# Designing a minibinder against a UspA domain-containing protein

The target is a UspA domain-containing protein from Desulfovibrionaceae.

Target sequence: MERILVGIDARNPFWEALDRAMCLGPRIQARVSVLVVFPPGEGSGGEAAGSILRRVESEIAAATATGANVELFVTEGRFGPELIGAARQLKTTLLVATATGWDEQGGERETEDLGRILAGVDCRVELVSPKRGLAPKKDGL

Starting binder: MIFELESEEGKEFSIELLEDSIILPNPKVVDGFIKVPSIEGDTVVLINAEGEERLARFKRDATEEEKKALKEQFERLFN

Folding the sequences together gives this model.
């Protein structure tokens, strides 16, 4: 049985991986785990945290209504390490991640989590495009 | 489209291209590569998360069309 994991970094959320996981899970009859990671000691971001959780819960509810098998986990910590640990603990078979910012200098802090995740997990990873659009397809062909 | 490759250390891995994504079955084998800047003959140049170059070879000859698709998909994901 496939076990999909997708992470949401509350500091800088990208939604494409979640959308992909919600679409893919039912098609391959996978259990989907969604991990939302907040920074340690995050008490002052209550409104922003609430917005993220409402969106995640709304997408899960919609997916569950169409037969998806989805669980939500919420934790505090550093995004990369928490996601790697969750993949191990949940015995993830596919991690879905958004291809997040790579700058021309390489190794910038913003891309460090993706690199650590790719180097740290033992499962398959699907990298999805950020909201760049569907350029090669040009909808109409 | 699935590419089967072998790292310099002799470890096997693959890359699968989908419409708007790439599947990496075991990215750890090549230290979490995130770029494919060039393909020379049967040799694929990979750049890992630390910016280091790694080399791999196709286990099966790839056509020029397949090589182009691989490079373009990585460019699409990160641009």
């Amino acid at each position: 049985m496939e076990r999909i994991l997708v992470g949401i970094d509350a500091r800088n959320p990208f939604w494409e991986a979640l959308d992909r996981a919600m679409c893919l899970g039912p098609r391959i009859q996978a259990r989907v785990s969604v991990l939302v990671v907040f920074p340690p000691g995050e008490g002052s971001g209550g409104e922003a945290a609430g917005s993220i959780l409402r969106r995640v819960e709304s997408e899960i509810a919609a997916a569950t209504a169409t037969g998806a098998n989805v669980e939500l986990f919420v934790t505090e910590g550093r995004f990369g390490p928490e996601l790697i640990g969750a993949a191990r603990q949940l015995k993830t078979t596919l991690l879905v991640a958004t291809a997040t910012g790579w700058d021309e200098q390489g190794g910038e802090r913003e891309t460090e989590d993706l690199g650590r995740i790719l180097a740290g997990v033992d499962c398959r990873v699907e990298l999805v495009s950020p909201k760049r659009g569907l350029a090669p397809k040009k909808d109409g062909l | 489209m699935i590419f089967e490759l072998e790292s310099e250390e002799g470890k096997e891995f693959s890359i699968e291209l989908l419409e708007d994504s790439i599947i990496l079955p075991n990215p750890k084998v090549v230290d979490g590569f995130i770029k494919v800047p060039s393909i020379e003959g049967d040799t694929v140049v990979l750049i890992n998360a630390e910016g280091e170059e790694r080399l791999a070879r196709f286990k099966r000859d790839a056509t020029e069309e397949e090589k182009k698709a691989l490079k373009e998909q990585f460019e699409r994901l990160f641009n």

All structures and binding effects described here are computed predictions, not experimental findings.

## The pairing strand and the helix

The first variant puts glutamate in place of the binder's Ser21, which hydrogen-bonds to the target's Glu126 and lies against Val128, and methionine in place of Leu77, which touches the target's Ala99 and Leu127. Predicted binding is diminished. Glu21 forms a salt bridge with the target's Arg20 but loses the hydrogen bond and brings like charge near Glu126, while Met77 extends to Val128 and Ser129. Repulsion may be responsible, although the changes cannot be separated.

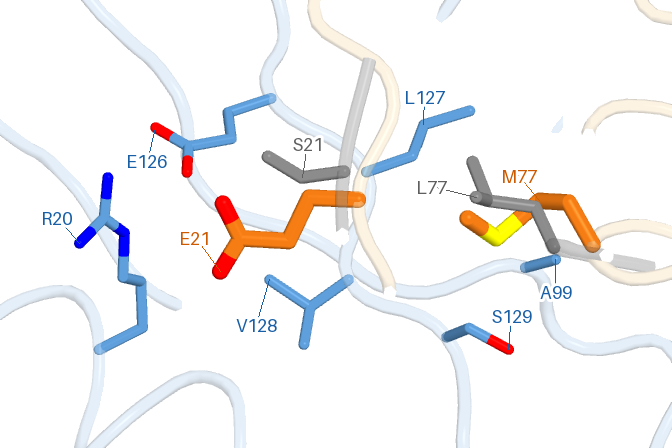
Glutamate at 21 and methionine at 77 near target Arg20, Glu126 and Leu127, with old side chains gray, new ones orange and target residues blue. Each close-up shows one of several predicted models, with close polar atoms joined by dashes; the text follows the consensus of the predictions, so the two can differ.

Again from the starting binder, phenylalanine goes in place of Arg76, which grazes the target's Ser129, and arginine in place of Leu77. Affinity probably sinks below that of the current lead. Phe76 reaches the target's Ala135, and Arg77 hydrogen-bonds to Ser129 but abandons Ala99 and Leu127, plausibly a poor exchange of nonpolar contact for polar.

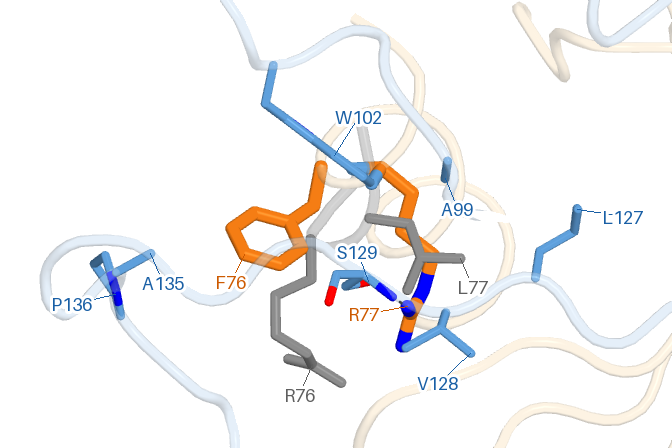
Phenylalanine at 76 and arginine at 77 near target Ala99, Leu127, Ser129 and Ala135.

With only tyrosine in place of Arg76, beside the target's Ser129, the forecast is flat. Tyr76 rests against Ser129 and Lys131 and forms a backbone hydrogen bond with the latter. The binder's Leu77 meanwhile loses Ala99 and Leu127, perhaps cancelling the benefit.

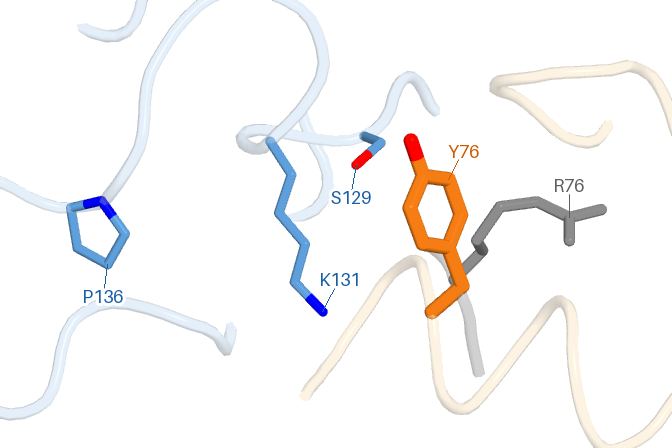
Tyrosine at 76 near target Ser129 and Lys131.

Phenylalanine in place of Ser21, the partner of the target's Glu126, gives a large decrease in predicted binding. The ring touches the target's Arg20, Glu126 and Val128 but cannot supply serine's hydrogen bond, and the backbone bond from binder Asp20 to target Ser129 disappears. Bulk here may pry apart the end of the paired strands.

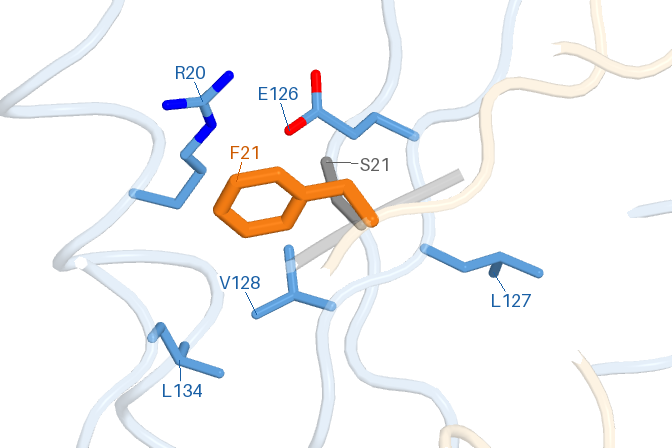
Phenylalanine at 21 near target Arg20, Glu126 and Val128.

The next variant has asparagine in place of Asp20, whose backbone bonds to that of the target's Ser129. Modelled binding is preserved. So is the bond, which needs no side-chain charge.

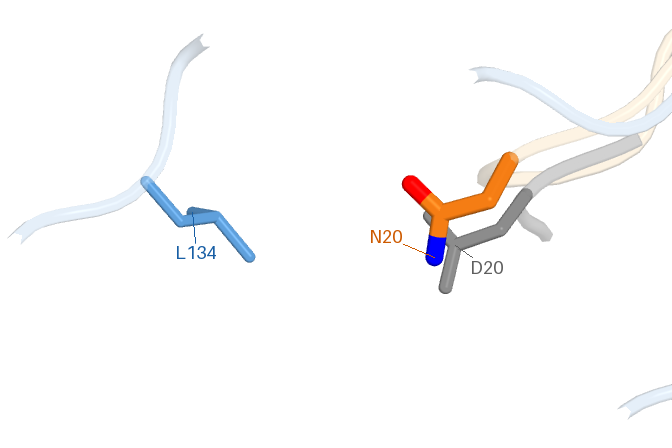
Asparagine at 20, with target Leu134.

Leucine then goes in place of Ile22, which pairs through its backbone with the target's Leu127. Affinity probably stays level with the current lead. Leu22 keeps the pairing and adds side-chain contact with Leu127, but the binder's Leu77 loses its own, suggesting an even trade.

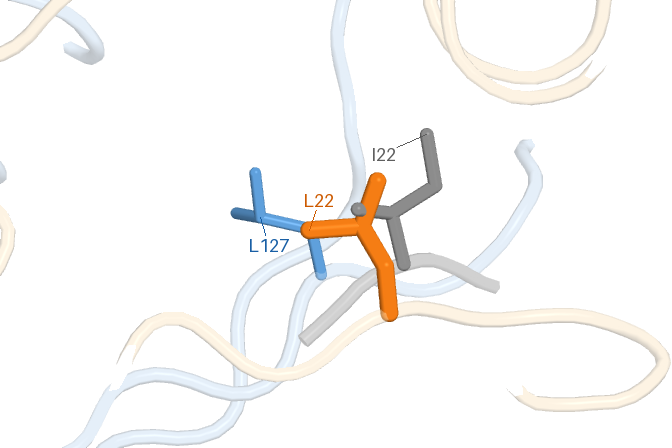
Leucine at 22 beside target Leu127.

## The loops and their neighbours

One variant combines glutamate in place of Asp20, bonded to the target's Ser129, with leucine in place of Ile34, which only brushes the target's Leu118. The prediction is that binding goes up, and this becomes the current lead, with both changes carried forward. Glu20 keeps the same backbone bond, whereas Leu34 meets the target's Trp102, Leu114 and Leu118. Leucine branches farther from the backbone than isoleucine and may fill this hydrophobic patch better, though neither change is tested alone.

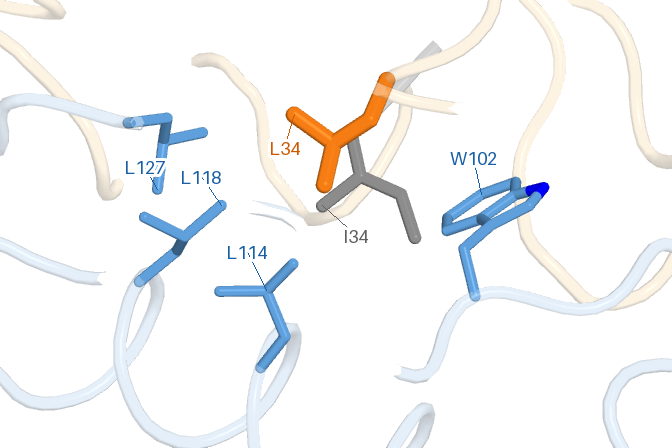
Leucine at 34 among target Trp102, Leu114, Leu118 and Leu127.

Tyrosine in place of Arg76 returns on this new background, where the arginine skims the target's Ser129 and Pro130. The computed effect on binding is a decrease. Tyr76 now engages only Ser129, and the binder's Ile22, Pro27 and Ala49 lose contact with Leu127, Cys123 and Trp102, respectively. The effect of a change evidently can depend on its background.

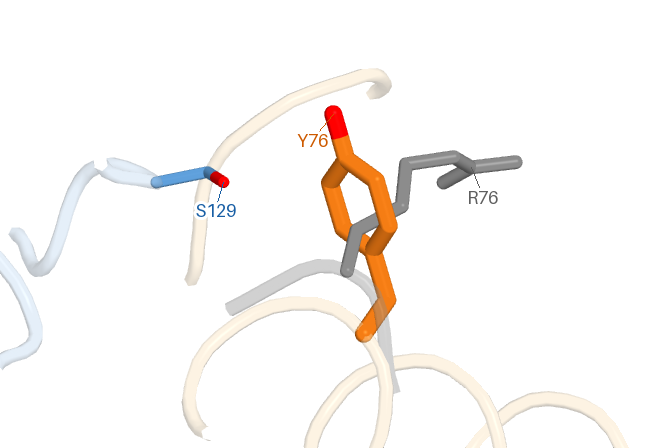
Tyrosine at 76 beside target Ser129.

Another variant has glutamine in place of Leu18, in faint contact with the target's Arg20 and Glu126, and phenylalanine in place of Lys35, which leans on the target's Trp102. Predicted binding is weakened. Gln18 scarcely reaches Glu126, and Phe35 finds no partner beyond Trp102. The binder also loses the backbone bond from Glu20 to Ser129, so either change may disturb its seating.

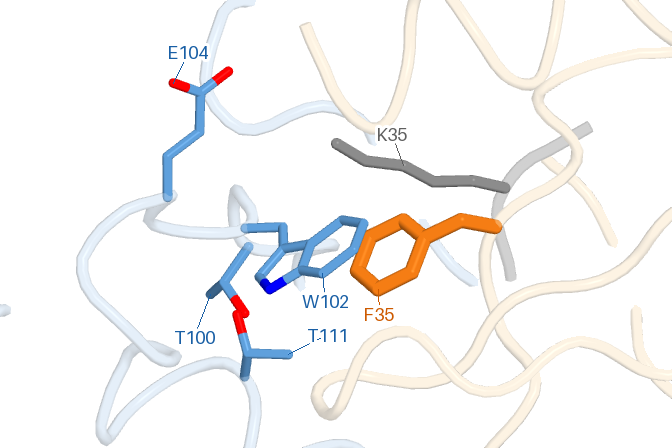
Phenylalanine at 35 near target Thr100, Trp102, Glu104 and Thr111.

Histidine in place of Ser21, bonded to the target's Glu126, is paired with isoleucine in place of Leu77, which now touches Ala99, Val128 and Ser129. Affinity probably falls far below that of the current lead. His21 hydrogen-bonds to the target's Arg20 and Glu126, while Ile77 retains only Ser129. Crowding at 21 would fit the phenylalanine result, but lost packing at 77 could also contribute.

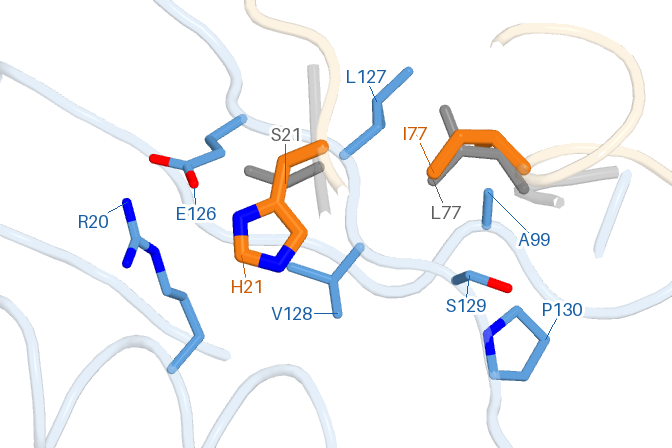
Histidine at 21 and isoleucine at 77 near target Arg20, Ala99, Glu126, Val128 and Ser129.

For glutamine in place of Arg76, on the fringe of the target's Ser129 and Pro130, binding is expected to hold steady. Gln76 is equally peripheral, suggesting that the positive charge contributes little.

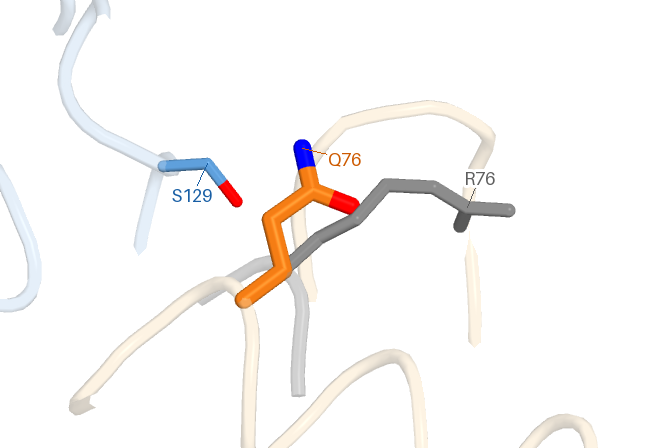
Glutamine at 76 beside target Ser129.

Leucine in place of Pro27, which nestles against the target's Leu118, Cys123 and Val125, produces a large drop in computed binding. The binder shifts, Leu27 keeps only Leu118, and the salt bridge from binder Lys28 to target Asp122 breaks. Proline's rigid ring probably shapes the loop for both sets of contacts.

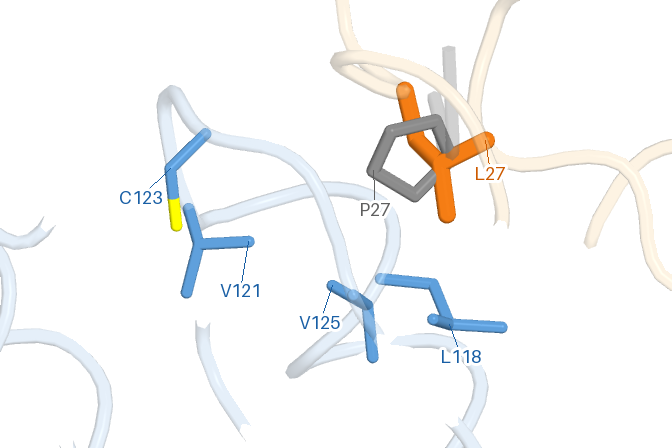
Leucine at 27 near target Leu118, Val121, Cys123 and Val125.

The following variant has phenylalanine in place of Leu18, just within reach of the target's Arg20 and Glu126. Modelled binding is reduced. Phe18 makes no lasting contact with the target, and so small a loss does not readily explain the result.

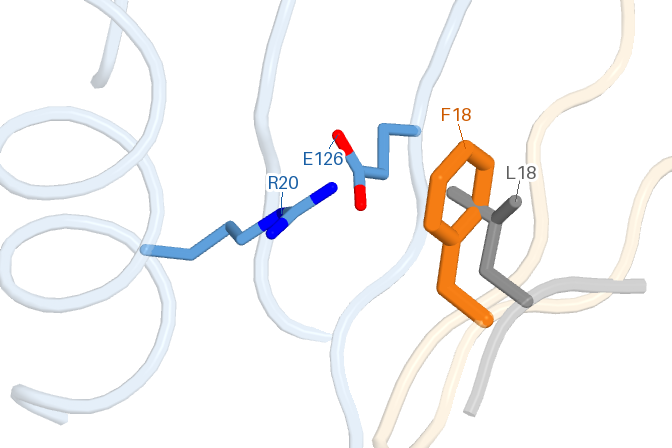
Phenylalanine at 18, with target Arg20 and Glu126.

With arginine in place of Ile47, a strand residue that grazes the target's Trp102, affinity probably sinks far below that of the current lead. No reliable bound arrangement emerges, so contacts cannot be assigned. A charge here might disrupt the binder's own nonpolar packing.

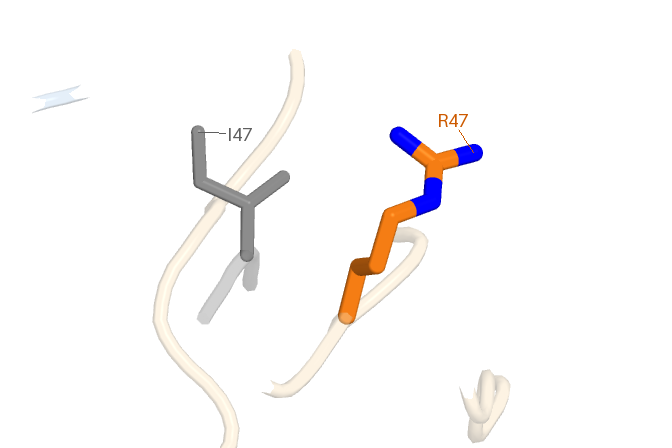
Arginine at 47, with the variant laid onto the earlier design's pose and no target residue close enough to draw.

Valine in place of Leu34, which spans the target's Trp102, Leu114 and Leu118, comes with methionine in place of Leu77, next to Ala99, Val128 and Ser129. The forecast is that binding goes down. Val34 reaches only Leu118, as isoleucine did, while Met77 trades Val128 for Leu127. This supports a need for reach at 34, although methionine may share the cost.

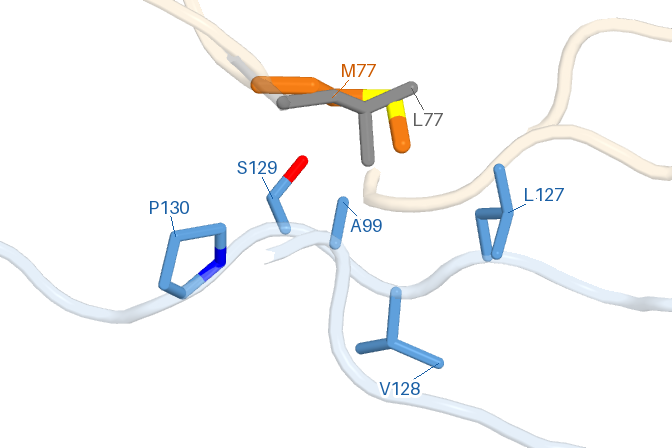
Methionine at 77 near target Ala99, Leu127, Val128 and Ser129.

## The charged contacts and the helix

Arginine goes in place of both Glu20, backbone-bonded to the target's Ser129, and Lys28, which bonds to the backbone of Leu118, touches Ala119 and forms a salt bridge with Asp122. Predicted binding is essentially unchanged. The bond to Ser129 survives the charge reversal. Arg28 keeps the salt bridge and hydrogen-bonds to the backbone of Ala119, Gly120 and Val121 instead of Leu118, so either basic residue appears to serve.

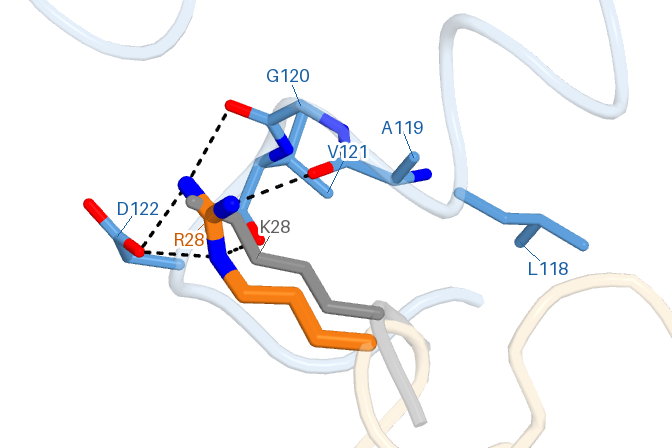
Arginine at 28 near target Leu118, Ala119, Gly120, Val121 and Asp122.

A further variant has leucine in place of Ala69, a helix residue with no persistent target contact. Predicted binding is enhanced, and this becomes the current lead. Leu69 also stays clear of the target, but the binder's Lys28 gains a hydrogen bond to the Val121 backbone, and Leu34 and Leu77 reach Leu127. Ile22 loses Leu127, and Leu77 loses Ala99 and Val128. The benefit is presumably indirect, perhaps through firmer packing of the helix within the binder.

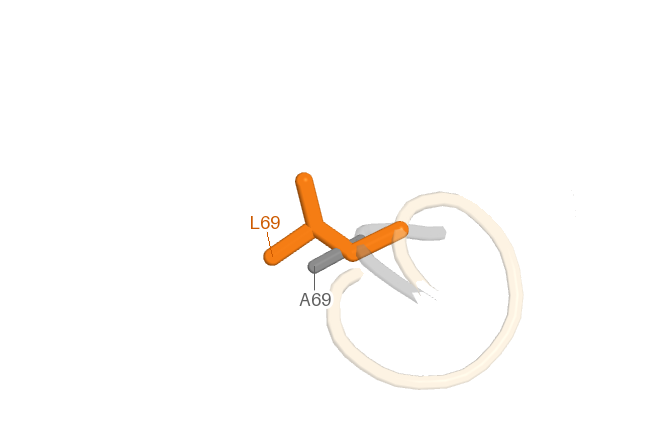
Leucine at 69, with no target residue close enough to draw.

## The interface as a whole

The best design overall carries Glu20, Leu34 and Leu69. It is predicted to bind far better than the starting binder, and its interface is modelled with confidence.

Final binder: MIFELESEEGKEFSIELLEESIILPNPKVVDGFLKVPSIEGDTVVLINAEGEERLARFKRDATEEEKKLLKEQFERLFN

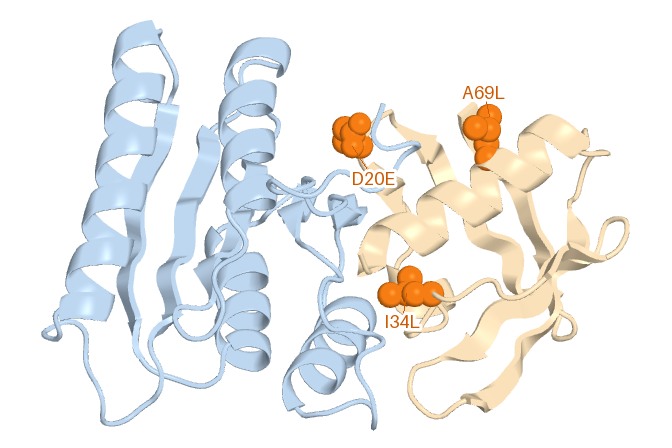
The final complex, with the target pale blue, the binder pale orange and side chains that differ from the start as orange spheres.

The predictions favor a binder that pairs with the target's strand, joining the backbones of binder positions 20, 22 and 24 to Ser129, Leu127 and Val125. Position 20 appears tolerant of charge, and 22 accepts isoleucine or leucine. Position 21 does best as a small serine bonded to the target's Glu126.

Beside this strand, the models prefer proline at 27 against the target's Leu118, Cys123 and Val125, a basic residue at 28 for Asp122, and leucine at 34 for the patch of Trp102, Leu114, Leu118 and Leu127. In the binder's helix, Phe78 covers the target's Ala99 and Trp102, and leucine is favored at 69, away from the target. Leucine also seems preferable at 77, although its replacements all come with a second change.

The predictions argue against bulk at 21, leucine at 27, arginine at 47, replacing Leu18 and, less certainly, a shorter side chain at 34. Aromatic residues at 35 and 76 bring no predicted gain, and added contacts are no advantage in these models when they come at the expense of the strand pairing or the hydrophobic fit.